# Side-chain substitutions in a minibinder against a Cupriavidus DUF3562 protein

The site on this DUF3562 domain-containing protein from Cupriavidus poses a problem of mixed chemistry. Hydrophobic side chains lie among charged ones, across both helix and loop, so a binder has to cover nonpolar surface without stranding polar groups. The candidate is a helical minibinder of 90 residues.

Target sequence: MIRTDSKQQLIRKMAEECHAPEALVADMYEHTMEDLSAQARIRDYLPLMVARRVRQEIKDSQHILH

Starting binder: PEGRFVIRALRILLPHMRRGRIRPADLRIYARFFAREARFLRSRRDRRLVRRAARVLDRIARIIARRGHDPRVMRRAIRTLERILRALEQ

Predicted starting complex, target first:
Amino acid sequence: MIRTDSKQQLIRKMAEECHAPEALVADMYEHTMEDLSAQARIRDYLPLMVARRVRQEIKDSQHILH
Amino acid sequence: PEGRFVIRALRILLPHMRRGRIRPADLRIYARFFAREARFLRSRRDRRLVRRAARVLDRIARIIARRGHDPRVMRRAIRTLERILRALEQ
């Protein structure tokens, strides 16, 4: 419940910012989060770190046109 | 502000380091985050500072993984990261 609300808001925001499909962003976020959280115990900043990595990867793949 | 996400990350990480509640994987995750964030920074000075922080964290992760916690090594790393944090906040 708490995880779902915060996560969905972040994913929607990223999708809007990057002009990318929400489903794609959700998949990238979940995969990246699962990979990192399997290794780490300090979780305070993990959602922000994952979000920034996903944004960068999307922008790299899209090529900034402007 | 440039580097605000690195500044926030250091402010979260440093207390865990001071209390000794840190695993090598935590340090490696933060090191990789800093290395990636450095690419967003336009300031050459700030990029060098953030890359240095990444290298410090990566080195400490290796030391802890191989030899366990060493308070002396940890204190030196904390002081270096605190100096980097202050420099980024200017």
């Amino acid at each position: 419940m708490i995880r779902t609300d915060s996560k969905q808001q972040l994913i929607r925001k990223m999708a809007e910012e990057c002009h990318a499909p929400e489903a794609l962003v959700a998949d990238m976020y979940e995969h990246t989060m699962e990979d990192l959280s399997a290794q780490a115990r300090i979780r305070d900043y993990l959602p922000l770190m994952v979000a920034r990595r996903v944004r960068q990867e999307i922008k790299d793949s899209q090529h900034i046109l402007h | 502000p440039e580097g605000r996400f690195v500044i926030r990350a250091l402010r979260i990480l440093l207390p865990h380091m001071r209390r000794g509640r840190i695993r090598p994987a935590d340090l490696r995750i933060y090191a990789r985050f800093f290395a990636r964030e450095a690419r967003f920074l336009r300031s050459r000075r700030d990029r060098r500072l953030v890359r240095r922080a990444a290298r410090v964290l990566d080195r400490i992760a290796r030391i802890i993984a191989r030899r366990g916690h060493d308070p002396r090594v940890m204190r030196r790393a904390i002081r270096t990261l605190e100096r980097i944090l202050r420099a980024l906040e200017q």

All structures and effects here come from computation, and none from experiment. Each variant is compared with the parent sequence, the best design up to that point. Headings give binder positions.

## R to I at position 8, L to I at 13, E to V at 37

The binder's R8 lies against target Y45, L13 grazes target I42, and E37 forms a salt bridge with target R52. This variant is flagged as probably far looser than the parent sequence and is dropped.

No reliable complex emerges. Valine cannot pair with a charge, and both isoleucine and valine branch close to the backbone, which may strain the helices, but the effects cannot be separated.

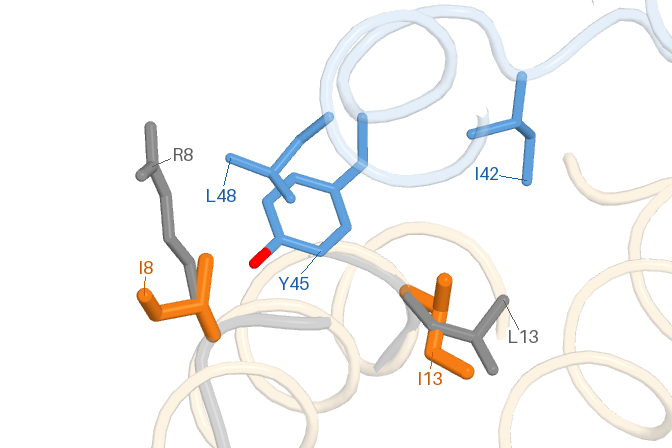
R to I at position 8 and L to I at 13, overlaid on the parent pose near target I42, Y45 and L48, with old side chains gray, new ones orange and target residues blue. Dashes in these pictures mark polar contacts in a single prediction; only those that persist from model to model count as bonds in the text.

## F to E at position 5, D to S at 26, I to F at 29

The binder's F5 rests on target L48 and R52, with a backbone hydrogen bond to Y45. Its D26 hydrogen-bonds to the target backbone at R41 and I42, while I29 touches target L36, A40 and M49. This form is predicted to grip far less tightly and is discarded.

Its placement is uncertain. Plausible costs include a charge beside leucine, a shorter reach toward the loop and a ring crowding the isoleucine's space.

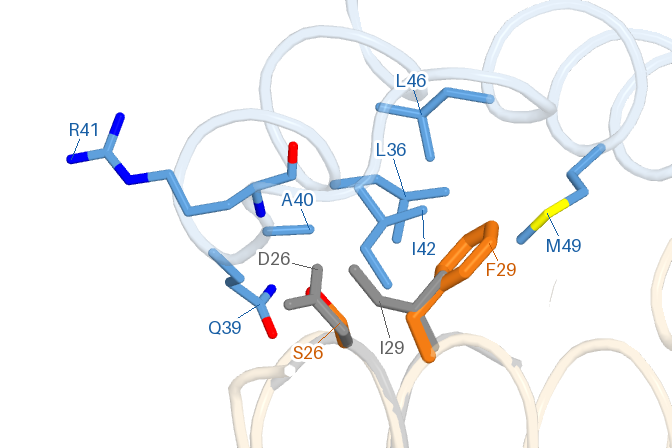
I to F at position 29 and D to S at 26, overlaid on the parent pose near target L36, A40, R41, I42 and M49.

## F to W at position 5, L to F at 13

The binder's F5 covers target L48 and R52, and L13 only brushes target I42. With both substitutions in place, predicted binding falls sharply, so the parent stays.

There is no dependable pose to inspect. Both side chains grow, and either might disturb how the first helix sits.

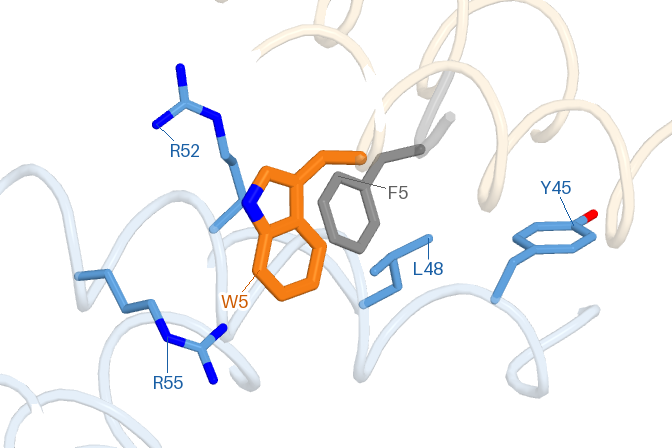
F to W at position 5, beside target Y45, L48, R52 and R55.

## F to E at position 5, I to A at 12, H to G at 16

Along the binder's first helix, F5 meets target L48 and R52, I12 meets D44 and Y45, and H16 meets I42. The variant is flagged as probably much looser and is set aside.

The model cannot settle on a complex. Much of this helix's contact surface is likely stripped away, and glycine may also loosen the helix itself.

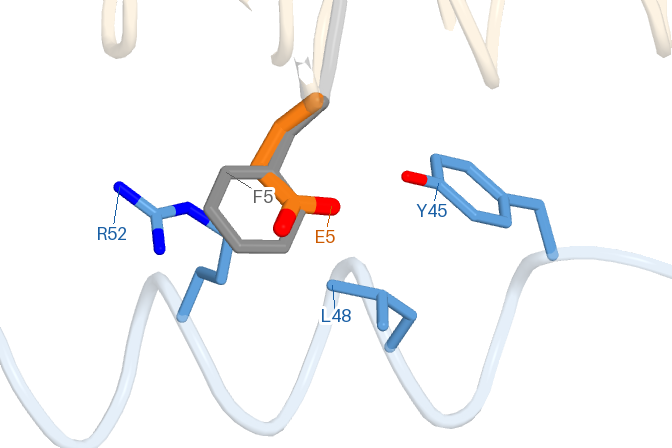
F to E at position 5, overlaid on the parent pose near target Y45, L48 and R52.

## H to Y at position 16, I to L at 29

The binder's H16 leans on target I42, and I29 fits against target L36, A40 and M49. This form is expected to hold the target much less tightly, and neither substitution is kept.

No trustworthy pose results. Tyrosine is longer than histidine and leucine branches farther out than isoleucine, so either could be a mismatch in shape.

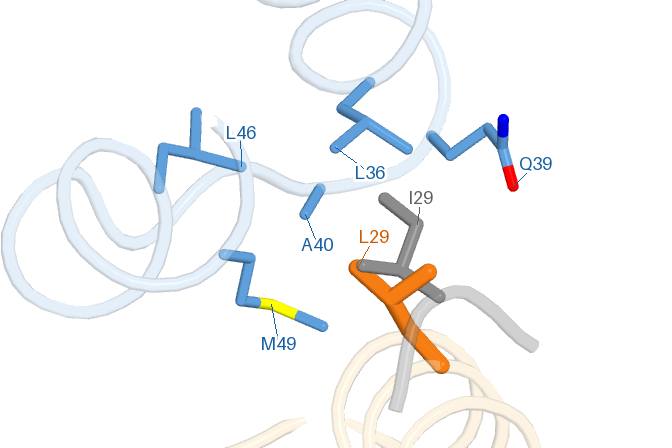
I to L at position 29, among target L36, Q39, A40, L46 and M49.

## R to K at position 21, D to S at 26, F to L at 40

The binder's R21 skims target I42, D26 bonds to the target loop's backbone, and F40 lies on target Q56. With these substitutions, computed binding drops steeply, leaving the parent unchanged.

The binding mode is unresolved. Serine is a reasonable suspect because it lacks the carboxylate that can accept hydrogen bonds from neighboring backbone amides, though it is not tested alone.

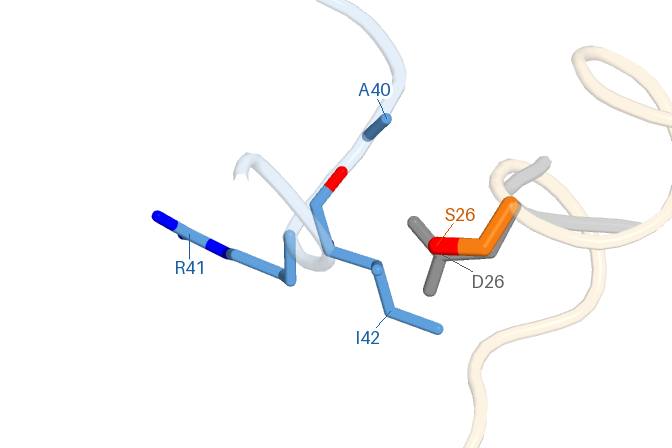
D to S at position 26, overlaid on the parent pose beside target A40, R41 and I42.

## F to Y at position 33, R to G at 36

The binder's F33 contacts target Y45, M49 and R52. Its R36 pairs with target E57 but also sits near the like charge of target R53. The pair of substitutions is flagged as probably far looser and is not retained.

No credible complex appears. The added hydroxyl may be hard to bury, while glycine gives up the salt bridge and tends to destabilize helices.

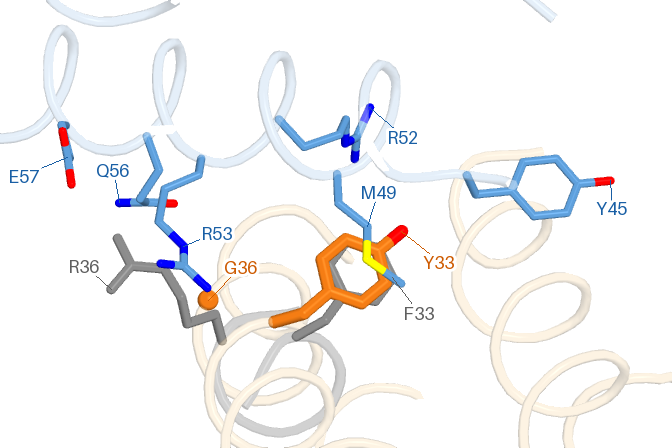
F to Y at position 33 and R to G at 36, facing target Y45, M49, R52, R53 and E57.

## F to Y at position 5, R to A at 23

The binder's F5 sits on target L48 and R52, and its loop residue R23 presses against target R41, positive charge beside positive charge. This form is predicted to grip far more tightly and becomes the parent sequence.

Y5 keeps both packing partners, though the backbone hydrogen bond to target Y45 goes. A23 still touches target R41, presumably without the repulsion. The first helix also changes contacts: binder R8 moves from target Y45 to L48, A9 leaves Y45, I12 leaves D44, and H16 now touches and hydrogen-bonds to D44. Charge relief is an attractive explanation, but tyrosine may contribute too.

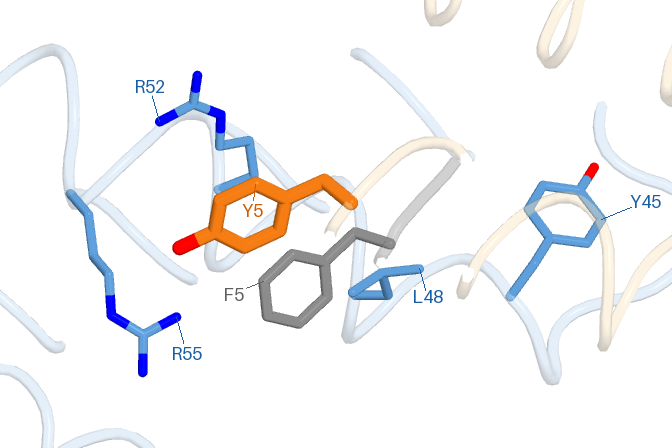
F to Y at position 5, beside target Y45, L48, R52 and R55.

## I to V at position 22, I to L at 29

The binder's I22 rests on target I42, and I29 now contacts target A40, Y45 and M49. With both in their new forms, modelled binding falls a long way, and the parent stands.

V22 scarcely reaches I42. L29 keeps M49 but trades A40 and Y45 for target L36 and L46. Binder R8 returns to target Y45, and H16 loses D44. Small changes in shape appear to undo the parent's arrangement of the first helix.

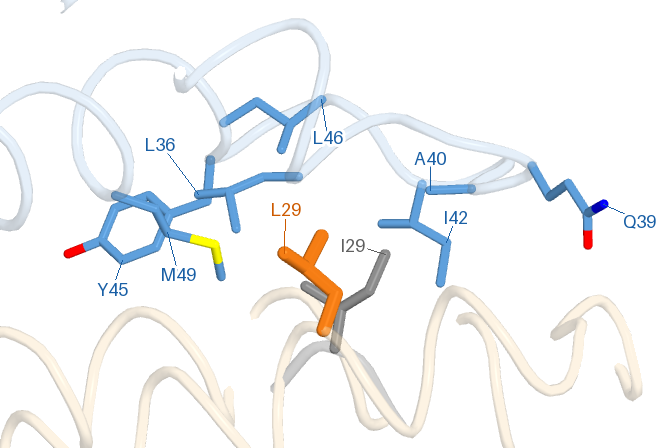
I to L at position 29, among target L36, A40, Y45, L46 and M49.

## Y to Q at position 5, I to F at 12, D to S at 26

The binder's Y5 covers target L48 and R52, and I12 touches target Y45. Its D26 now hydrogen-bonds to Y45 as well as the target loop's backbone. This variant is flagged as probably much looser and goes no further.

It has no convincing pose. Losing a ring, adding bulk at position 12 and removing the carboxylate could each be responsible.

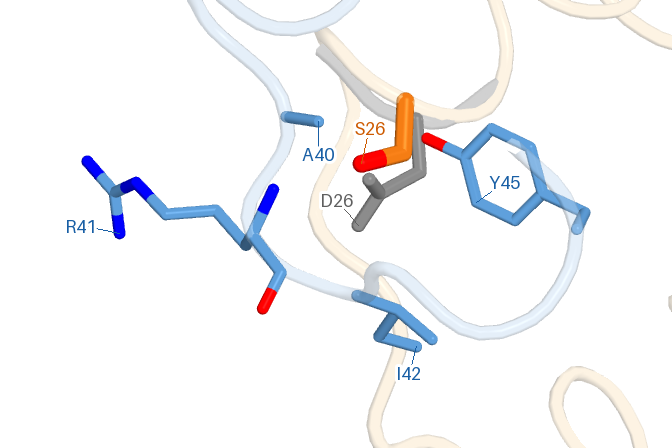
D to S at position 26, overlaid on the parent pose near target A40, R41, I42 and Y45.

## R to Y at position 4, A to S at 25, L to M at 41

The binder's A25 touches target Q39, while its R4 and L41 have no persistent target contact. This form is predicted to grip more tightly, and all three substitutions pass into the parent sequence.

S25 keeps the contact and adds a hydrogen bond to the backbone of Q39. A small hydroxyl seems well suited to a loop with backbone groups available for pairing. Binder Y4 and M41 still make no lasting contact, although indirect effects remain possible.

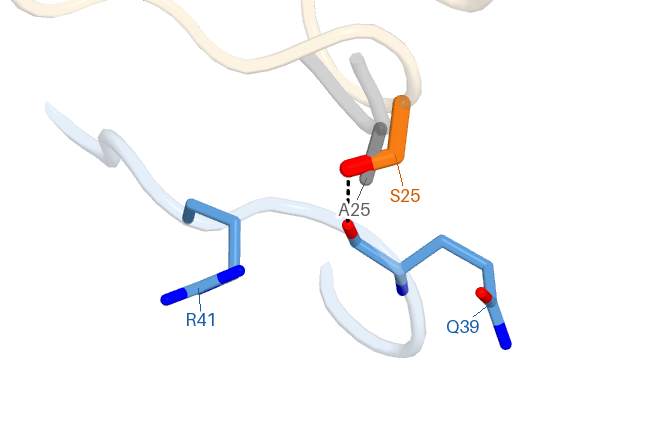
A to S at position 25, beside target Q39 and R41.

## I to V at position 22, I to L at 29, F to R at 40

The binder's I22 meets target I42, I29 spans target A40, Y45 and M49, and F40 meets target Q56. With these substitutions, expected binding declines steeply, and none is kept.

V22 retains I42, and binder R40 retains Q56 while gaining a salt bridge to target D60. However, L29 holds only M49, and binder A23 and S25 lose their packing against the target loop. The new charge pair apparently cannot offset the poorer fit.

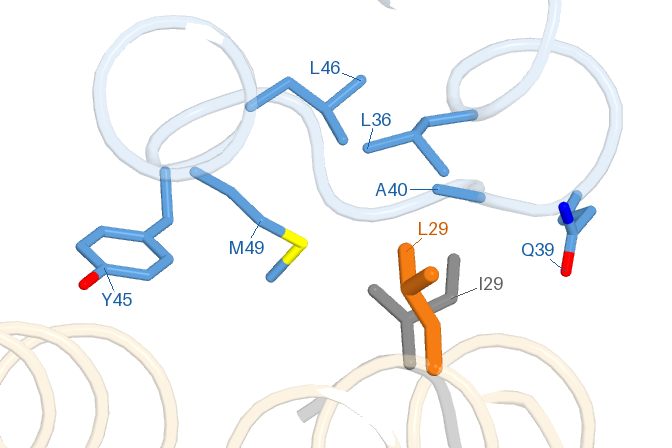
I to L at position 29, near target A40, Y45 and M49.

## I to L at position 29, R to Q at 36

The binder's I29 contacts target A40, Y45 and M49, whereas its R36 no longer has a steady partner. The variant is flagged as probably far looser, so the parent carries on.

No reliable pose forms. Position 29 is the likelier cause, since it is the one engaged with the target.

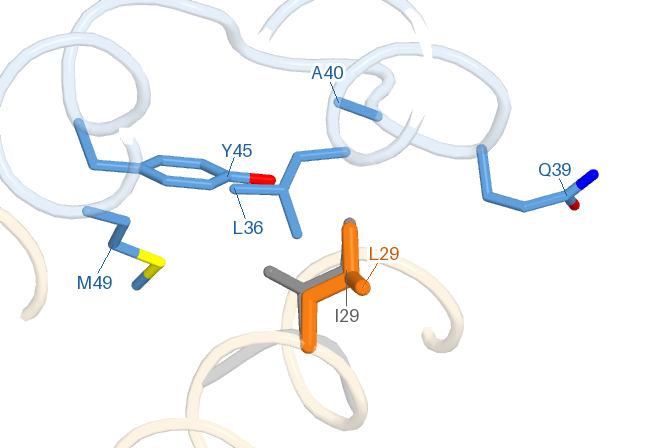
I to L at position 29, overlaid on the parent pose near target A40, Y45 and M49.

## A to I at position 9, D to N at 46

The binder's A9 just reaches target L48, and D46, in its third helix, makes no regular target contact. This form is predicted to grip less tightly and is dropped.

I9 lies against target L48 and M49, N46 remains unengaged, and binder D26 stops packing against target Y45. The larger side chain may wedge the surfaces apart, though the contacts alone do not establish this.

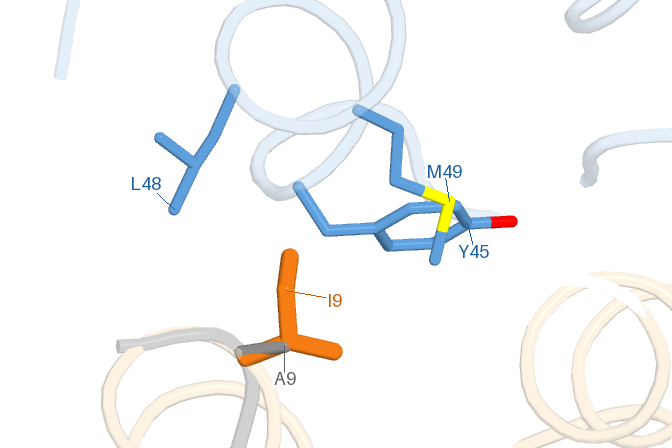
A to I at position 9, facing target Y45, L48 and M49.

## D to L at position 26, E to K at 37

The binder's D26 hydrogen-bonds to target R41, I42 and Y45, and E37 pairs with target R52. With both acids replaced, predicted binding falls heavily, and the parent is retained.

The complex is unresolved. Leucine's side chain cannot accept hydrogen bonds, and lysine would set a positive charge against R52, so both are plausible liabilities.

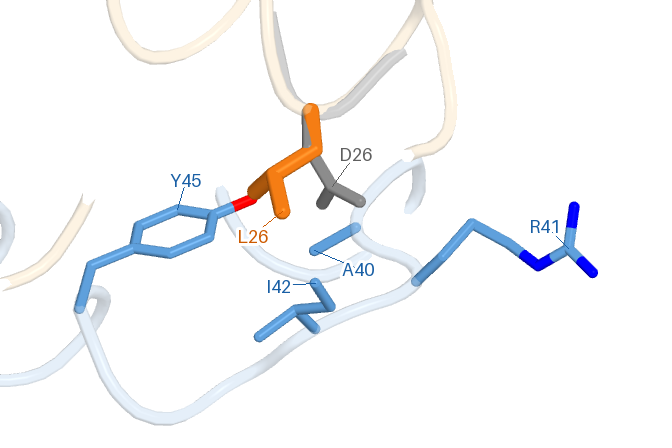
D to L at position 26, overlaid on the parent pose beside target A40, R41, I42 and Y45.

## I to L at position 22, Y to V at 30, F to Y at 40

The binder's I22 touches target I42, Y30 covers target Y45 and M49, and F40 touches target Q56. This variant is flagged as probably looser and is not adopted.

Binder L22 and Y40 keep their partners, and I12 gains target D44, but V30 loses M49. Valine may cover too little of the surface that the ring spans.

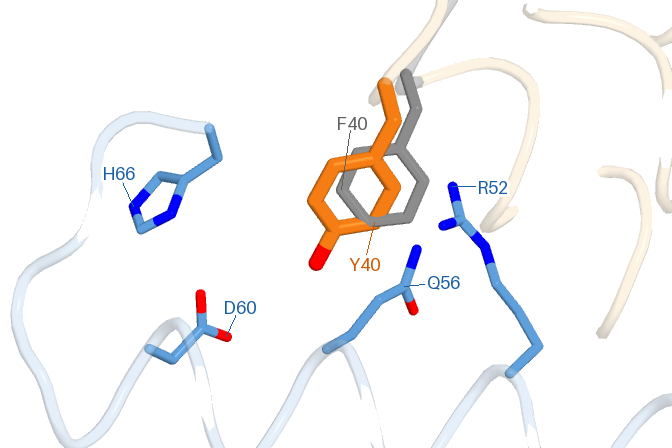
F to Y at position 40, near target R52, Q56, D60 and H66.

## I to L at position 29, Y to V at 30

Both binder residues contact target Y45 and M49, and I29 also reaches target A40. This form is expected to grip much less tightly and is discarded.

V30 touches both partners this time, but L29 retains only M49. Binder S25 and D26 lose packing against target Q39 and Y45, respectively, while binder R32 gains a hydrogen bond to Q39. Leucine again appears to seat poorly beside the loop.

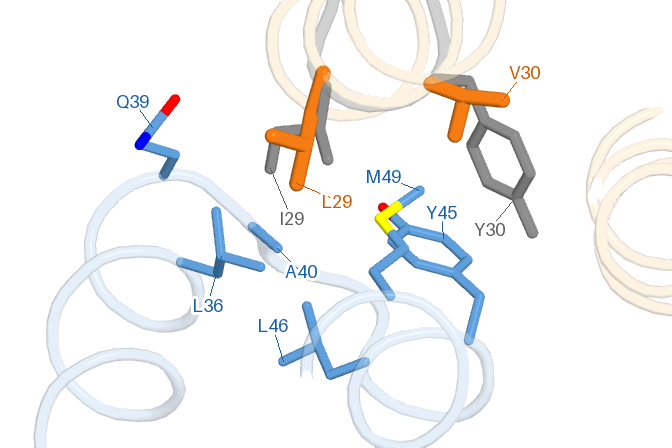
I to L at position 29 and Y to V at 30, near target A40, Y45 and M49.

## A to I at position 9, I to L at 29

The binder's A9 grazes target L48, and I29 sits against target A40, Y45 and M49. With this pair in place, computed binding drops sharply, and the parent remains.

No dependable complex is found. Isoleucine at position 9 accompanies a milder loss in its other variant, which again points toward leucine at 29.

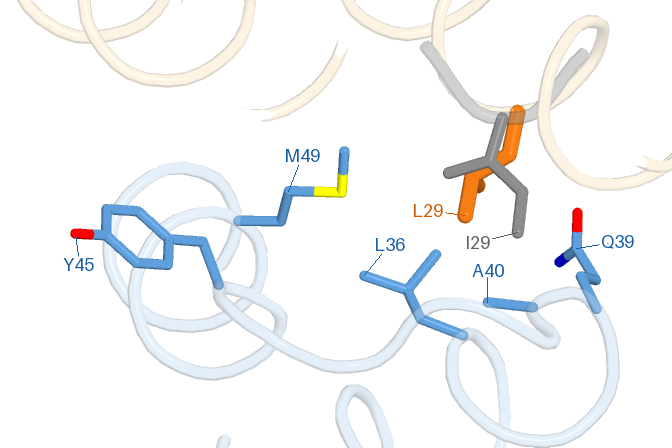
I to L at position 29, near target L36, A40, Y45 and M49.

## R to V at position 8, E to Q at 37

The binder's R8 lies along target L48, and E37 makes its salt bridge with target R52. The variant is flagged as probably far looser and is set aside.

Its pose is uncertain. Glutamine has roughly glutamate's shape without its charge, suggesting that the ion pair matters, but valine's short reach could also explain the loss.

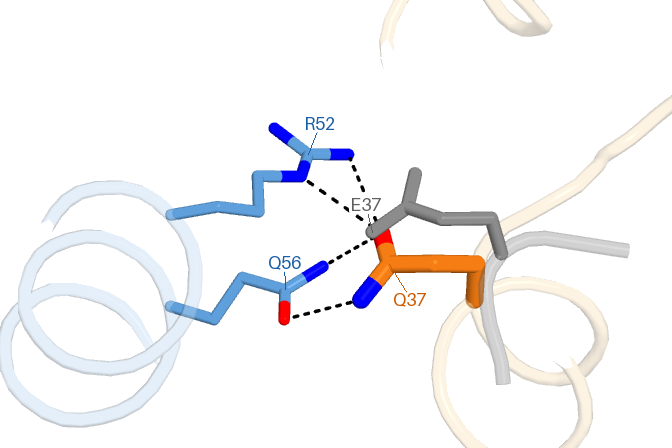
E to Q at position 37, beside target R52 and Q56.

## The best design

The best design carries F to Y at position 5, R to A at 23, R to Y at 4, A to S at 25 and L to M at 41. It is predicted to bind far more tightly than the starting binder, with a confidently modelled interface in which binder Y5 also hydrogen-bonds to target R55.

Final binder: PEGYYVIRALRILLPHMRRGRIAPSDLRIYARFFAREARFMRSRRDRRLVRRAARVLDRIARIIARRGHDPRVMRRAIRTLERILRALEQ

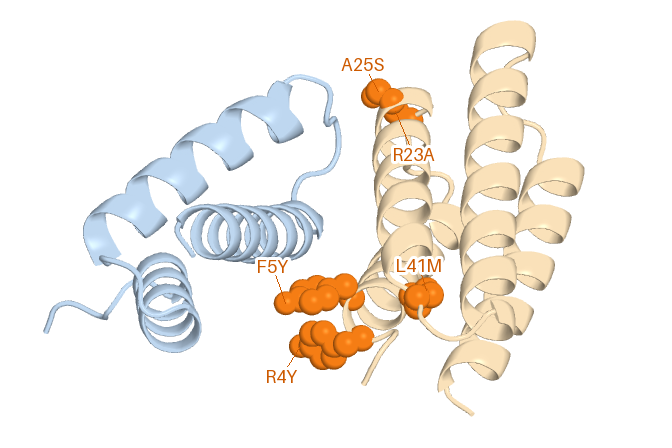
The whole final complex, with the target pale blue, the binder pale orange and side chains that differ from the start as orange spheres.

## What this target wants

Every variant changes several positions, so these preferences are inferred. At the target loop from Q39 to I42, the predictions favor backbone hydrogen bonds from binder D26 and S25, a small neutral residue at 23 beside target R41, and hydrophobic cover from binder I22.

Around target Y45, L48 and M49, they favor binder I12, I29, Y30 and F33, with a small residue at 9. Shape seems particularly important at 29, where every variant carrying leucine or phenylalanine is predicted to bind far less tightly.

Toward the edges, the favored binder has Y5 against target L48 and R52, R8 along L48, H16 bonding to D44, E37 paired with R52, and F40 on Q56. The predictions argue against removing either acid at 26 or 37, placing positive charge against the target's arginines, putting glycine into the contact helices, or adding bulk simply to gain contacts.